# Reading a minibinder's interface with a ClpS domain

The surface covered by this binder lay across two helices, a strand and adjoining loops of a ClpS core domain-containing adaptor protein from unclassified Elusimicrobiota. It mixed arginines and glutamates with aromatic and aliphatic side chains. All structures and binding outcomes described here were computed, not measured.

Target sequence: MFSSDSPAQGPATATRKRTEPTDSTRKGFSSKTILFNCDCHTFDDVETQLMKAIRCSLSQARKFSMEVHTQGSAVVYSGHKERCEAVAMVLEDIGLITKVSE

Starting sequence of the helical, 85-residue minibinder: GPSTPEEYQREEHRRFREQNRVWDRHKDELEEYRRRLDALGLSDEAKALRRELLPFPNDERLAEEFEARLREYIAKLRELLEAAA

This is the structural model for those sequences.
Amino acid sequence: MFSSDSPAQGPATATRKRTEPTDSTRKGFSSKTILFNCDCHTFDDVETQLMKAIRCSLSQARKFSMEVHTQGSAVVYSGHKERCEAVAMVLEDIGLITKVSE
Amino acid sequence: GPSTPEEYQREEHRRFREQNRVWDRHKDELEEYRRRLDALGLSDEAKALRRELLPFPNDERLAEEFEARLREYIAKLRELLEAAA
């Protein structure tokens, strides 16, 4: 007689623990906040402002800052248009150049 | 609340997602009012109201507090539209 199978073991390989800097995977989200490169700020300034605007980690802010530097721009936030505009305004408070696009 | 950086960051992300869900409940009305105001050349006025009433990121801890502020913003947008008519 064999009855000790515990069914509590789900597939434990799903480690999607931190997949949301964005809650924007739903349909209807098409707006983006794009940050452009400029020579007017240090990496520290950009990273601090990104953490303020989108509540990302320092690690993520560094990734965005590097992407902006190497690619000329980066999508730093996706979501509702007005929320993208609010992110853009926080970034522009220190003179960063941004655009909200579809 | 908790005071470690990791705990603080998780709490902020949860609050941010919750605010987006509140926003979703009102988005059709918001988008319609903003579209009309934008067409009338009043985008800067609408953005100034948003900055005043819904500073980003918001500090409200409860979704209903955030929703009350969002409803106030919507009401002010409607007032702007009515004044422009």
């Amino acid at each position: 007689m064999f009855s000790s199978d515990s069914p509590a073991q789900g597939p434990a390989t799903a480690t999607r623990k931190r997949t949301e800097p964005t809650d924007s995977t739903r349909k209807g989200f098409s707006s983006k906040t794009i940050l452009f490169n400029c020579d007017c700020h240090t990496f520290d300034d950009v990273e601090t402002q990104l953490m303020k605007a989108i509540r990302c980690s320092l690690s993520q802010a560094r990734k965005f800052s590097m992407e902006v530097h190497t690619q000329g721009s980066a999508v730093v936030y996706s979501g509702h248009k007005e929320r993208c505009e609010a992110v853009a305004m926080v970034l522009e408070d220190i003179g960063l150049i941004t655009k909200v696009s579809e | 609340g908790p005071s470690t950086p990791e705990e603080y960051q998780r709490e902020e992300h949860r609050r941010f997602r919750e605010q987006n869900r509140v926003w979703d409940r009102h988005k059709d009305e918001l988008e319609e009012y903003r579209r009309r105001l934008d067409a009338l050349g009043l985008s800067d006025e609408a953005k100034a109201l948003r900055r005043e009433l819904l500073p980003f990121p918001n500090d409200e801890r409860l979704a209903e507090e955030f929703e009350a502020r969002l409803r106030e913003y919507i009401a002010k947008l409607r007032e702007l539209l009515e004044a422009a008519a």

Each step edited the parent sequence, meaning the best binder so far, and was compared with it. Edits were carried forward only where stated.

## Around the target's Arg55 and Arg83

Step 1 changed tryptophan 23 to leucine, proline 57 to phenylalanine and aspartate 59 to proline. The tryptophan had rested on target His80, Glu82 and Arg83, and the proline on target Arg55, while the aspartate had no steady partner. Introducing these edits greatly raised predicted affinity, and the variant became the parent sequence. In a shifted pose, binder Leu23 touched only target His80, the phenylalanine covered target Glu82, Arg83 and Ala86, and the new proline met target Arg55. Redistributed nonpolar bulk probably improved the fit, though no single edit could be credited.

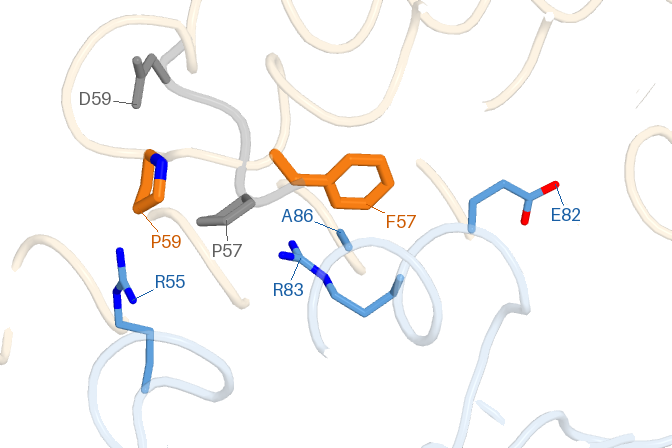
Proline 57 to phenylalanine and aspartate 59 to proline near target Arg55, Glu82, Arg83 and Ala86, overlaid in the new pose, with old side chains gray, new ones orange and target residues blue. In every panel, a dashed line is a polar contact in that particular model; the text counts only contacts that most of the models share.

Step 2 changed histidine 13 to alanine. The histidine had touched target Arg55 and hydrogen-bonded to its backbone. Our model suggested that recognition was essentially unaffected. Alanine only grazed that arginine, so the bond was apparently dispensable, or offset by a new one between binder Tyr73 and target Glu82.

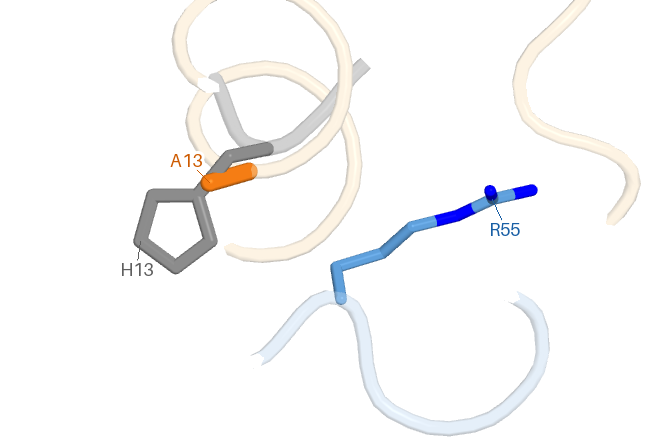
Histidine 13 to alanine beside target Arg55.

Step 3 changed phenylalanine 16 to tyrosine, altering a ring seated among target Ile54, Arg55, Tyr77 and Arg83. The edit rendered the binder far less potent in predicted binding. No reliable pose emerged. A buried hydroxyl needs both room and a polar partner, and this site may have accommodated it poorly.

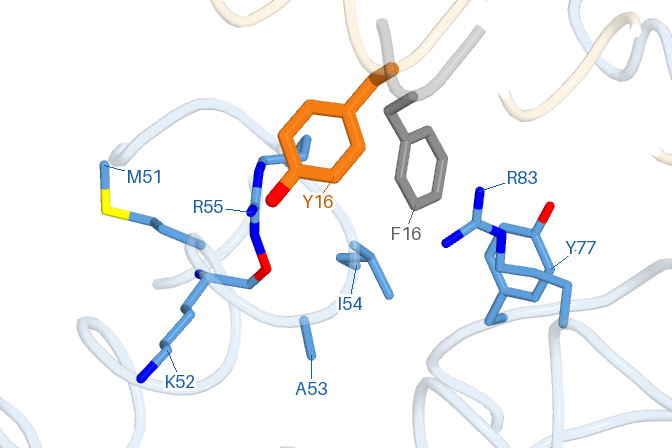
Phenylalanine 16 to tyrosine, overlaid on the parent pose, among target Ile54, Arg55, Tyr77 and Arg83.

Step 4 changed glutamate 12 to arginine, phenylalanine 57 to tryptophan and proline 59 to aspartate. The glutamate had formed a salt bridge with target Arg55, which the proline also touched, and the phenylalanine had covered target Glu82, Arg83 and Ala86. This variant was predicted to be a much weaker binder than the parent sequence. Its placement was uncertain, leaving charge repulsion and crowding by the larger ring as conjectures.

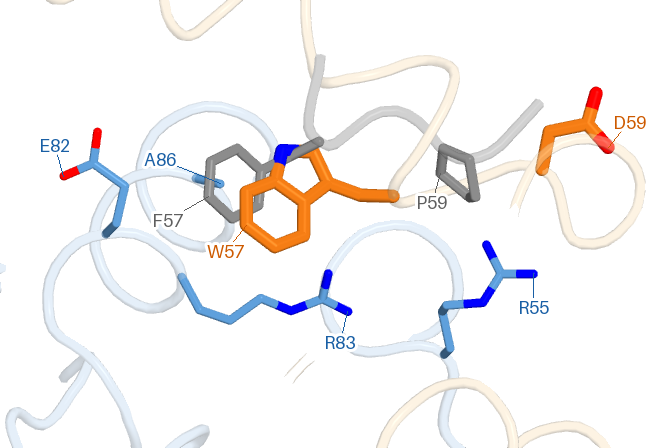
Phenylalanine 57 to tryptophan and proline 59 to aspartate near target Arg55, Glu82, Arg83 and Ala86.

Step 5 changed histidine 13 to lysine, leucine 53 to serine and proline 59 to glutamate. The histidine and proline had contacted target Arg55, and the leucine target Glu82. The affinity prediction was a decline from the parent sequence. Lysine still lay against target Arg55, without the backbone bond, while serine and glutamate found no steady partners. Since alanine had been tolerated at binder position 13, lost nonpolar packing seemed the likelier cause.

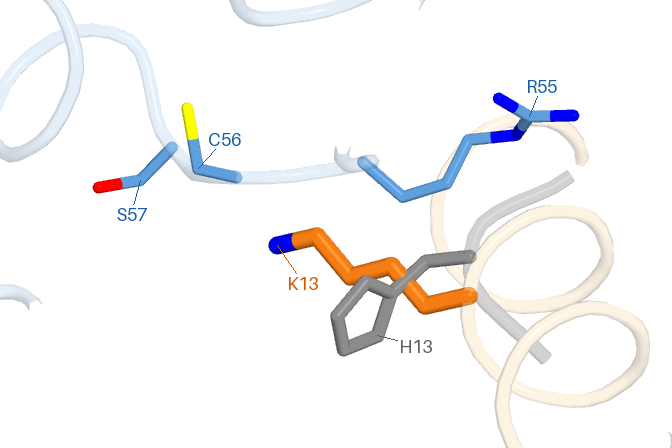
Histidine 13 to lysine beside target Arg55, Cys56 and Ser57.

## The binder's first helix along target Tyr77 and His80

Step 6 changed glutamate 12 to tryptophan, asparagine 20 to tryptophan and aspartate 24 to isoleucine. On the target, the glutamate had paired with Arg55, the asparagine had hydrogen-bonded to Tyr77 and Arg83, and the aspartate had touched Thr22 and bonded to His80. Introducing these edits sharply lowered predicted affinity. No dependable complex was obtained, perhaps because bulky groups had replaced polar partners.

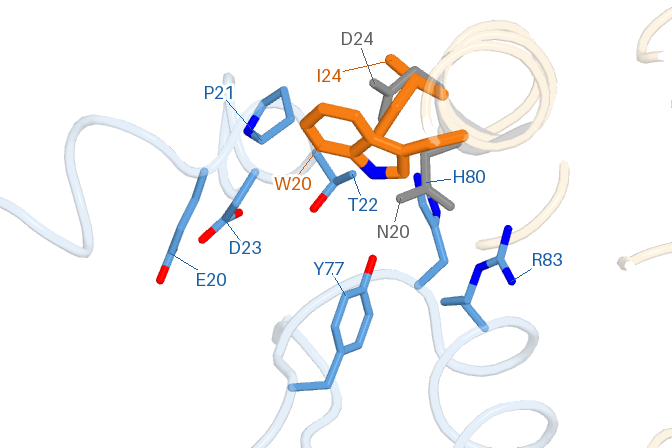
Asparagine 20 to tryptophan and aspartate 24 to isoleucine, overlaid on the parent pose, near target Thr22, Tyr77, His80 and Arg83.

Step 7 changed asparagine 20 to alanine, leucine 23 to histidine and arginine 35 to lysine. The asparagine had bridged target Tyr77 and Arg83, the leucine had met target His80, and the arginine had brushed target Phe29. Our model suggested severely hindered recognition. Alanine cannot supply an amide's hydrogen bonds, but without a trustworthy pose the cause remained open.

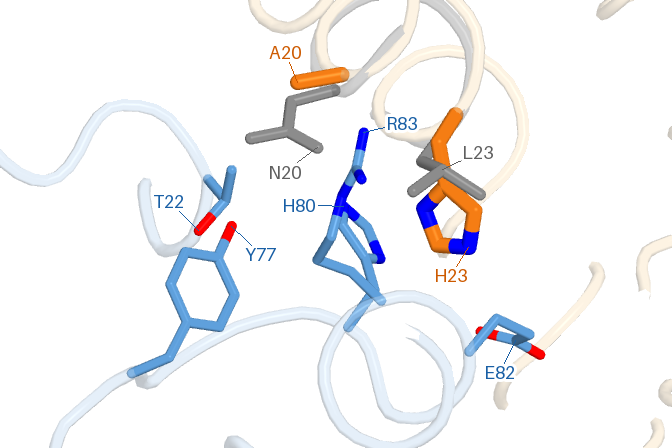
Leucine 23 to histidine and asparagine 20 to alanine, overlaid on the parent pose, near target Tyr77, His80 and Arg83.

Step 8 changed glutamate 12 to methionine, asparagine 20 to glutamine and phenylalanine 57 to alanine. Their target partners had been, respectively, Arg55; Tyr77 and Arg83; and Glu82, Arg83 and Ala86. The edits rendered the binder far less potent in modelled binding. Methionine scarcely reached target Arg55, glutamine preserved the hydrogen bonds, and alanine offered only a backbone bond to target Arg83. Losing the ring's packing plausibly contributed.

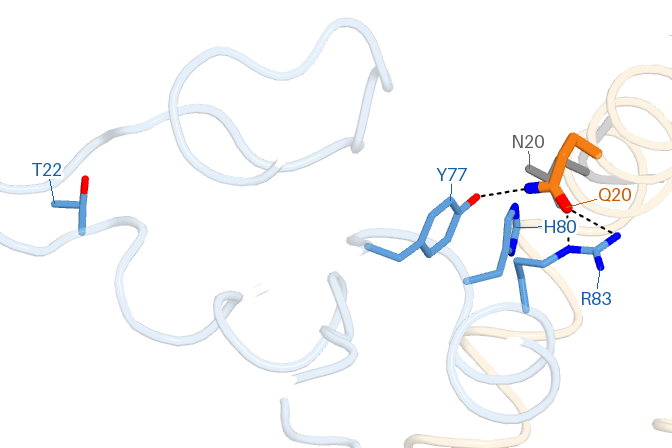
Asparagine 20 to glutamine near target Thr22, Tyr77, His80 and Arg83.

Step 9 changed glutamine 9 to leucine, leucine 23 to histidine and lysine 27 to tyrosine. The glutamine had lacked a steady contact, while the other two had leaned on target His80. This variant was predicted to bind much more weakly than the parent sequence, and it could not be placed reliably. It shared binder His23 with step 7, which cast suspicion on that polar ring without isolating it.

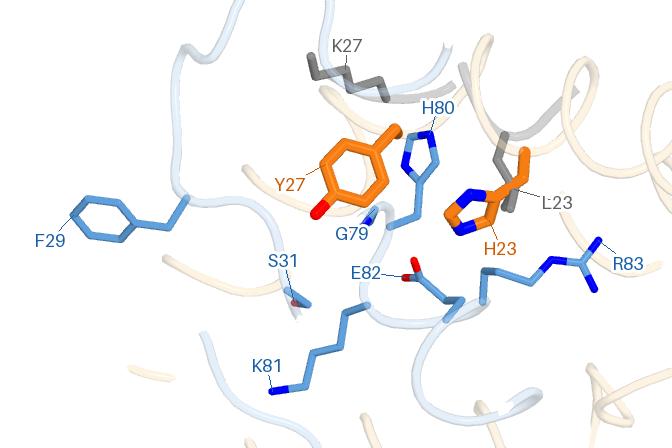
Lysine 27 to tyrosine and leucine 23 to histidine, overlaid on the parent pose, near target His80, Lys81 and Glu82.

## The target's charged side chains, Glu82 and Arg55

Step 10 changed leucine 30 to arginine, arginine 34 to tyrosine and phenylalanine 57 to methionine. On the target, the leucine had touched Glu82, the arginine had lain against the similarly charged Lys81, and the phenylalanine had covered Glu82, Arg83 and Ala86. The affinity prediction was an improvement, and all three edits entered the parent sequence. Target Glu82 gained a salt bridge from binder Arg30 and a hydrogen bond from binder Tyr34. Methionine retained the ring's partners and added a backbone bond to target Arg83. Moving positive charge from beside a lysine to beside a glutamate probably helped, although the edits were not separated.

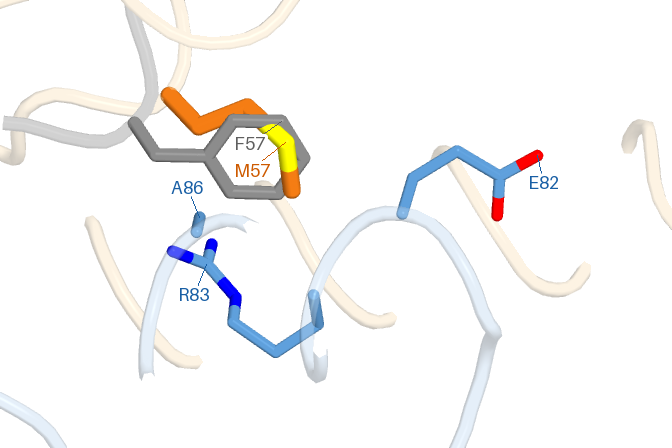
Phenylalanine 57 to methionine against target Glu82, Arg83 and Ala86.

Step 11 changed glutamine 19 to aspartate, arginine 30 to serine and tyrosine 34 to lysine. The glutamine had hydrogen-bonded to target Arg83, and the others had held target Glu82. Introducing these edits greatly lowered predicted affinity. The pose moved, with aspartate hardly reaching target Arg83 and serine out of steady contact. Lysine formed salt bridges with target Glu82 and Glu85, which apparently could not make up for the lost contacts.

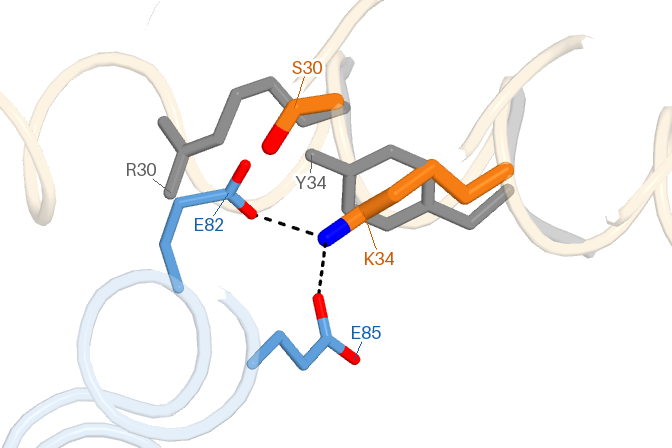
Tyrosine 34 to lysine and arginine 30 to serine, overlaid in the new pose, near target Glu82 and Glu85.

Step 12 changed glutamate 12 to methionine alone, replacing the salt-bridge partner of target Arg55. Our model suggested enhanced recognition, and the edit joined the parent sequence. Methionine lay against that arginine, while binder His13 stopped packing there. Binder Gln9 now touched target Met51 and Arg55 and bonded to the former's backbone. Arginine has an aliphatic stem as well as a charged tip, and packing around it may have outweighed an exposed salt bridge. The result in step 8 therefore probably reflected the accompanying edits or the different parent.

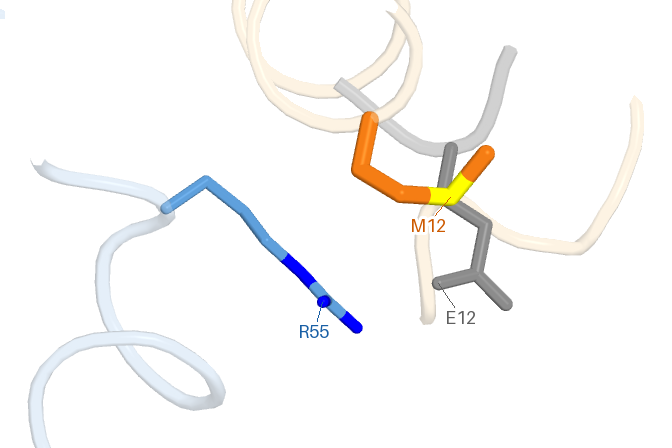
Glutamate 12 to methionine beside target Arg55.

Step 13 changed aspartate 24 to histidine, arginine 30 to histidine and arginine 50 to methionine. The aspartate had touched target His80, and the arginines had paired with target Glu82 and Glu85 respectively, the second also lying against target Lys81 and Glu82. The edits rendered the binder far less potent in predicted binding. No convincing pose remained, possibly because both glutamates had lost their positive partners.

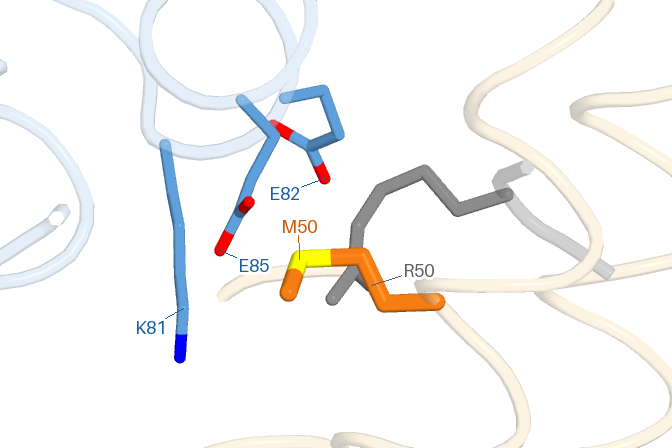
Arginine 50 to methionine near target Lys81, Glu82 and Glu85.

## Packing between target Ile54 and Met89

Step 14 changed phenylalanine 16 to tyrosine, glutamine 19 to serine and glutamate 31 to aspartate. On the target, the ring had contacted Ile54, Arg55, Tyr77 and Arg83, the glutamine had bonded to Arg83, and the glutamate had skimmed Phe29. This variant was predicted to be a far weaker binder than the parent sequence. Serine kept the bond and aspartate rested on target Phe29. Tyrosine bonded to the backbone of target Ala53 but left target Tyr77, and binder Gln9 lost contacts with target Met51 and Arg55. Satisfying the hydroxyl may have displaced the ring.

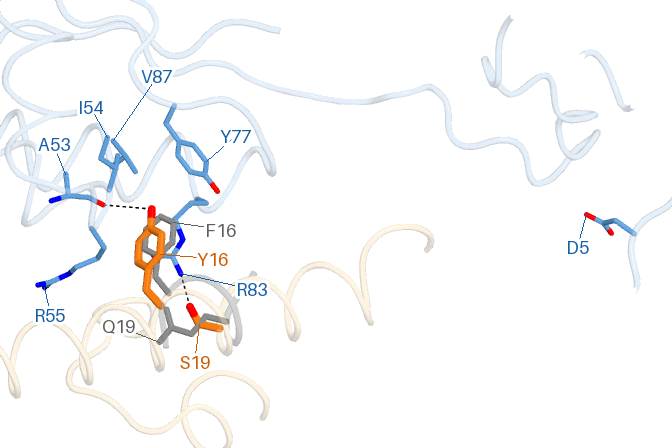
Phenylalanine 16 to tyrosine and glutamine 19 to serine near target Ala53, Ile54, Arg55, Tyr77 and Arg83.

Step 15 changed proline 59 to tyrosine, at a loop position that had touched target Arg55. The affinity prediction was a steep decline from the parent sequence. Tyrosine nevertheless packed against target Ala53, Arg55 and Arg83 and formed hydrogen bonds, while binder Gln9 lost its packing on target Met51. These contacts did not explain so large a drop; proline's rigidity may have mattered.

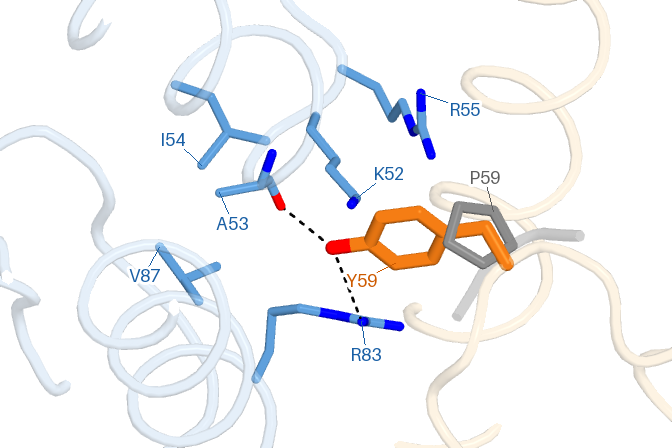
Proline 59 to tyrosine near target Ala53, Arg55 and Arg83.

Step 16 changed phenylalanine 16 to tyrosine, leucine 54 to aspartate and asparagine 58 to glutamine. On the target, the ring had occupied its site beside Tyr77, the leucine had spanned Glu82, Glu85, Ala86 and Met89, and the asparagine had grazed Arg55. Introducing these edits sharply lowered predicted affinity. Tyrosine again traded target Tyr77 for a bond to target Ala53, aspartate kept only target Met89, and glutamine brushed target Val90. A carboxylate near two target glutamates may have compounded the ring's poor fit.

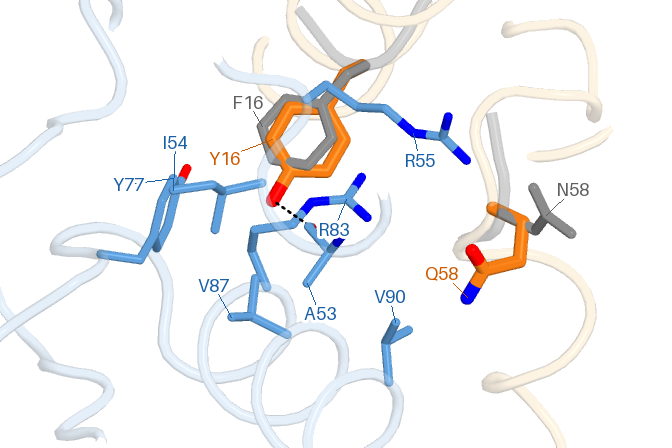
Phenylalanine 16 to tyrosine and asparagine 58 to glutamine near target Ala53, Arg55, Tyr77, Arg83 and Val90.

## The target helix bearing Glu82 and Ala86

Step 17 changed tyrosine 34 to asparagine. The tyrosine had packed against and hydrogen-bonded to target Glu82. Our model suggested little effect on recognition, and the parent sequence stood. Asparagine kept the bond, and new contacts included a salt bridge between binder Asp38 and target Lys81. The aromatic ring thus seemed optional.

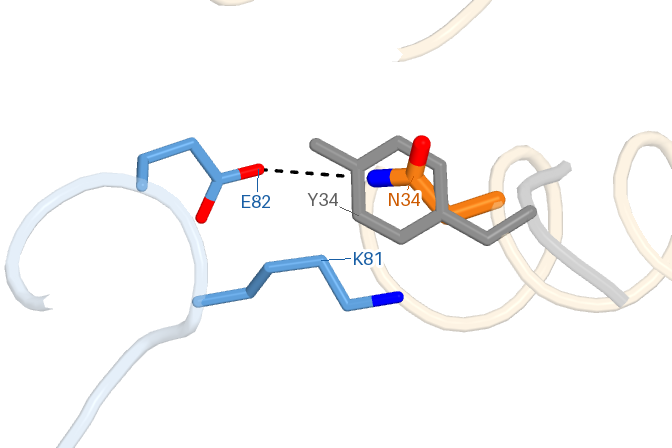
Tyrosine 34 to asparagine beside target Lys81 and Glu82.

Step 18 changed methionine 57 to isoleucine. The methionine had covered target Glu82, Arg83 and Ala86, its backbone bonding to the arginine. The edit rendered the binder neither more nor less potent in predicted binding, and methionine stayed. Isoleucine lost that bond but covered the same residues, suggesting that nonpolar coverage mattered more than exact shape.

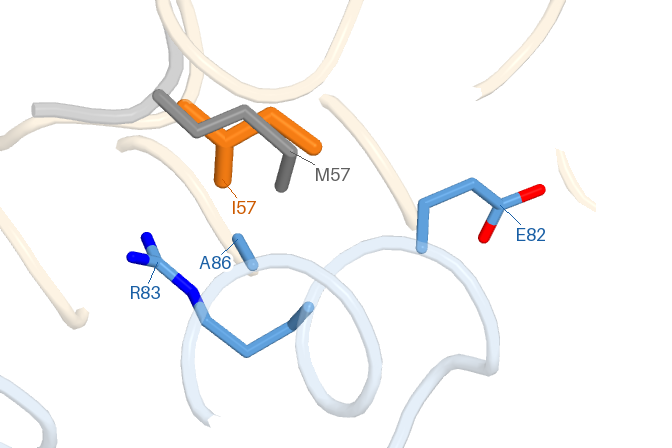
Methionine 57 to isoleucine against target Glu82, Arg83 and Ala86.

Step 19 changed phenylalanine 16 to histidine, arginine 17 to glycine and methionine 57 to lysine. On the target, the ring had sat among Ile54, Arg55, Tyr77 and Arg83, the arginine had just reached Asp5, and the methionine had covered the Ala86 patch. This variant was predicted to bind far more weakly than the parent sequence. Histidine kept the ring's partners and bonded to target Arg83, glycine made no steady contact, and lysine turned to target Met89 and Asp93. Binder Leu54 also lost target Glu85 and Ala86. The vacated patch, a more polar ring and a helix-loosening glycine could each have contributed.

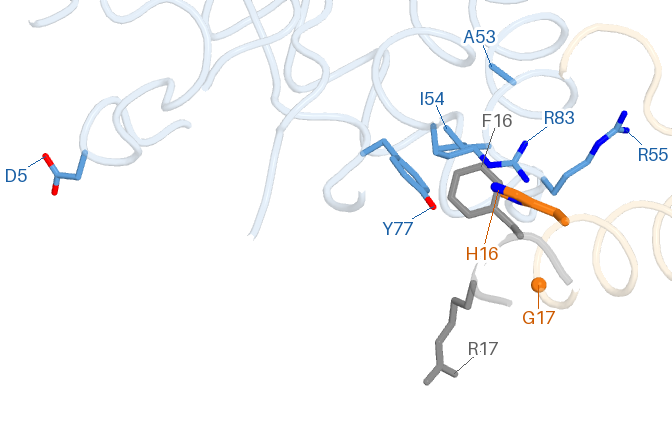
Phenylalanine 16 to histidine and arginine 17 to glycine near target Asp5, Ile54, Arg55, Tyr77 and Arg83.

## The whole interface

The best design overall came from step 12 and carried the edits of steps 1, 10 and 12. Its modelled interface was confident, and its predicted binding was far better than that of the starting design.

Final sequence: GPSTPEEYQREMHRRFREQNRVLDRHKDEREEYYRRLDALGLSDEAKALRRELLPFMNPERLAEEFEARLREYIAKLRELLEAAA

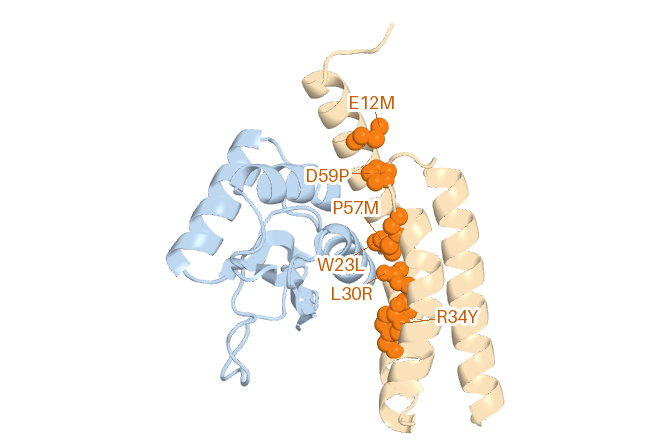
The final complex, with the target pale blue, the binder pale orange and side chains that differ from the start as orange spheres.

The predictions favored a binder with a nonpolar center: Phe16 among target Ile54, Arg55, Tyr77 and Arg83, Leu54 along the target helix, and methionine or isoleucine at position 57 over target Ala86. Around target Arg55, they favored packing by binder Met12 and Pro59, supported by binder Gln9. At the polar edge, the favored binder offered the amides of Gln19 and Asn20 to target Arg83, and the positive charges of Arg30 and Arg50 to target Glu82 and Glu85. It also placed a hydrogen-bond donor at position 34 and Leu23 against target His80. Many of these preferences rested on grouped edits.

The predictions argued most directly against tyrosine at binder positions 16 and 59. With less certainty, they disfavored charge at positions 54, 57 and 59, alanine or tryptophan at 57, histidine at 23, and removal of the arginines facing the target's glutamates. New hydrogen bonds or salt bridges alone did not ensure better predicted binding.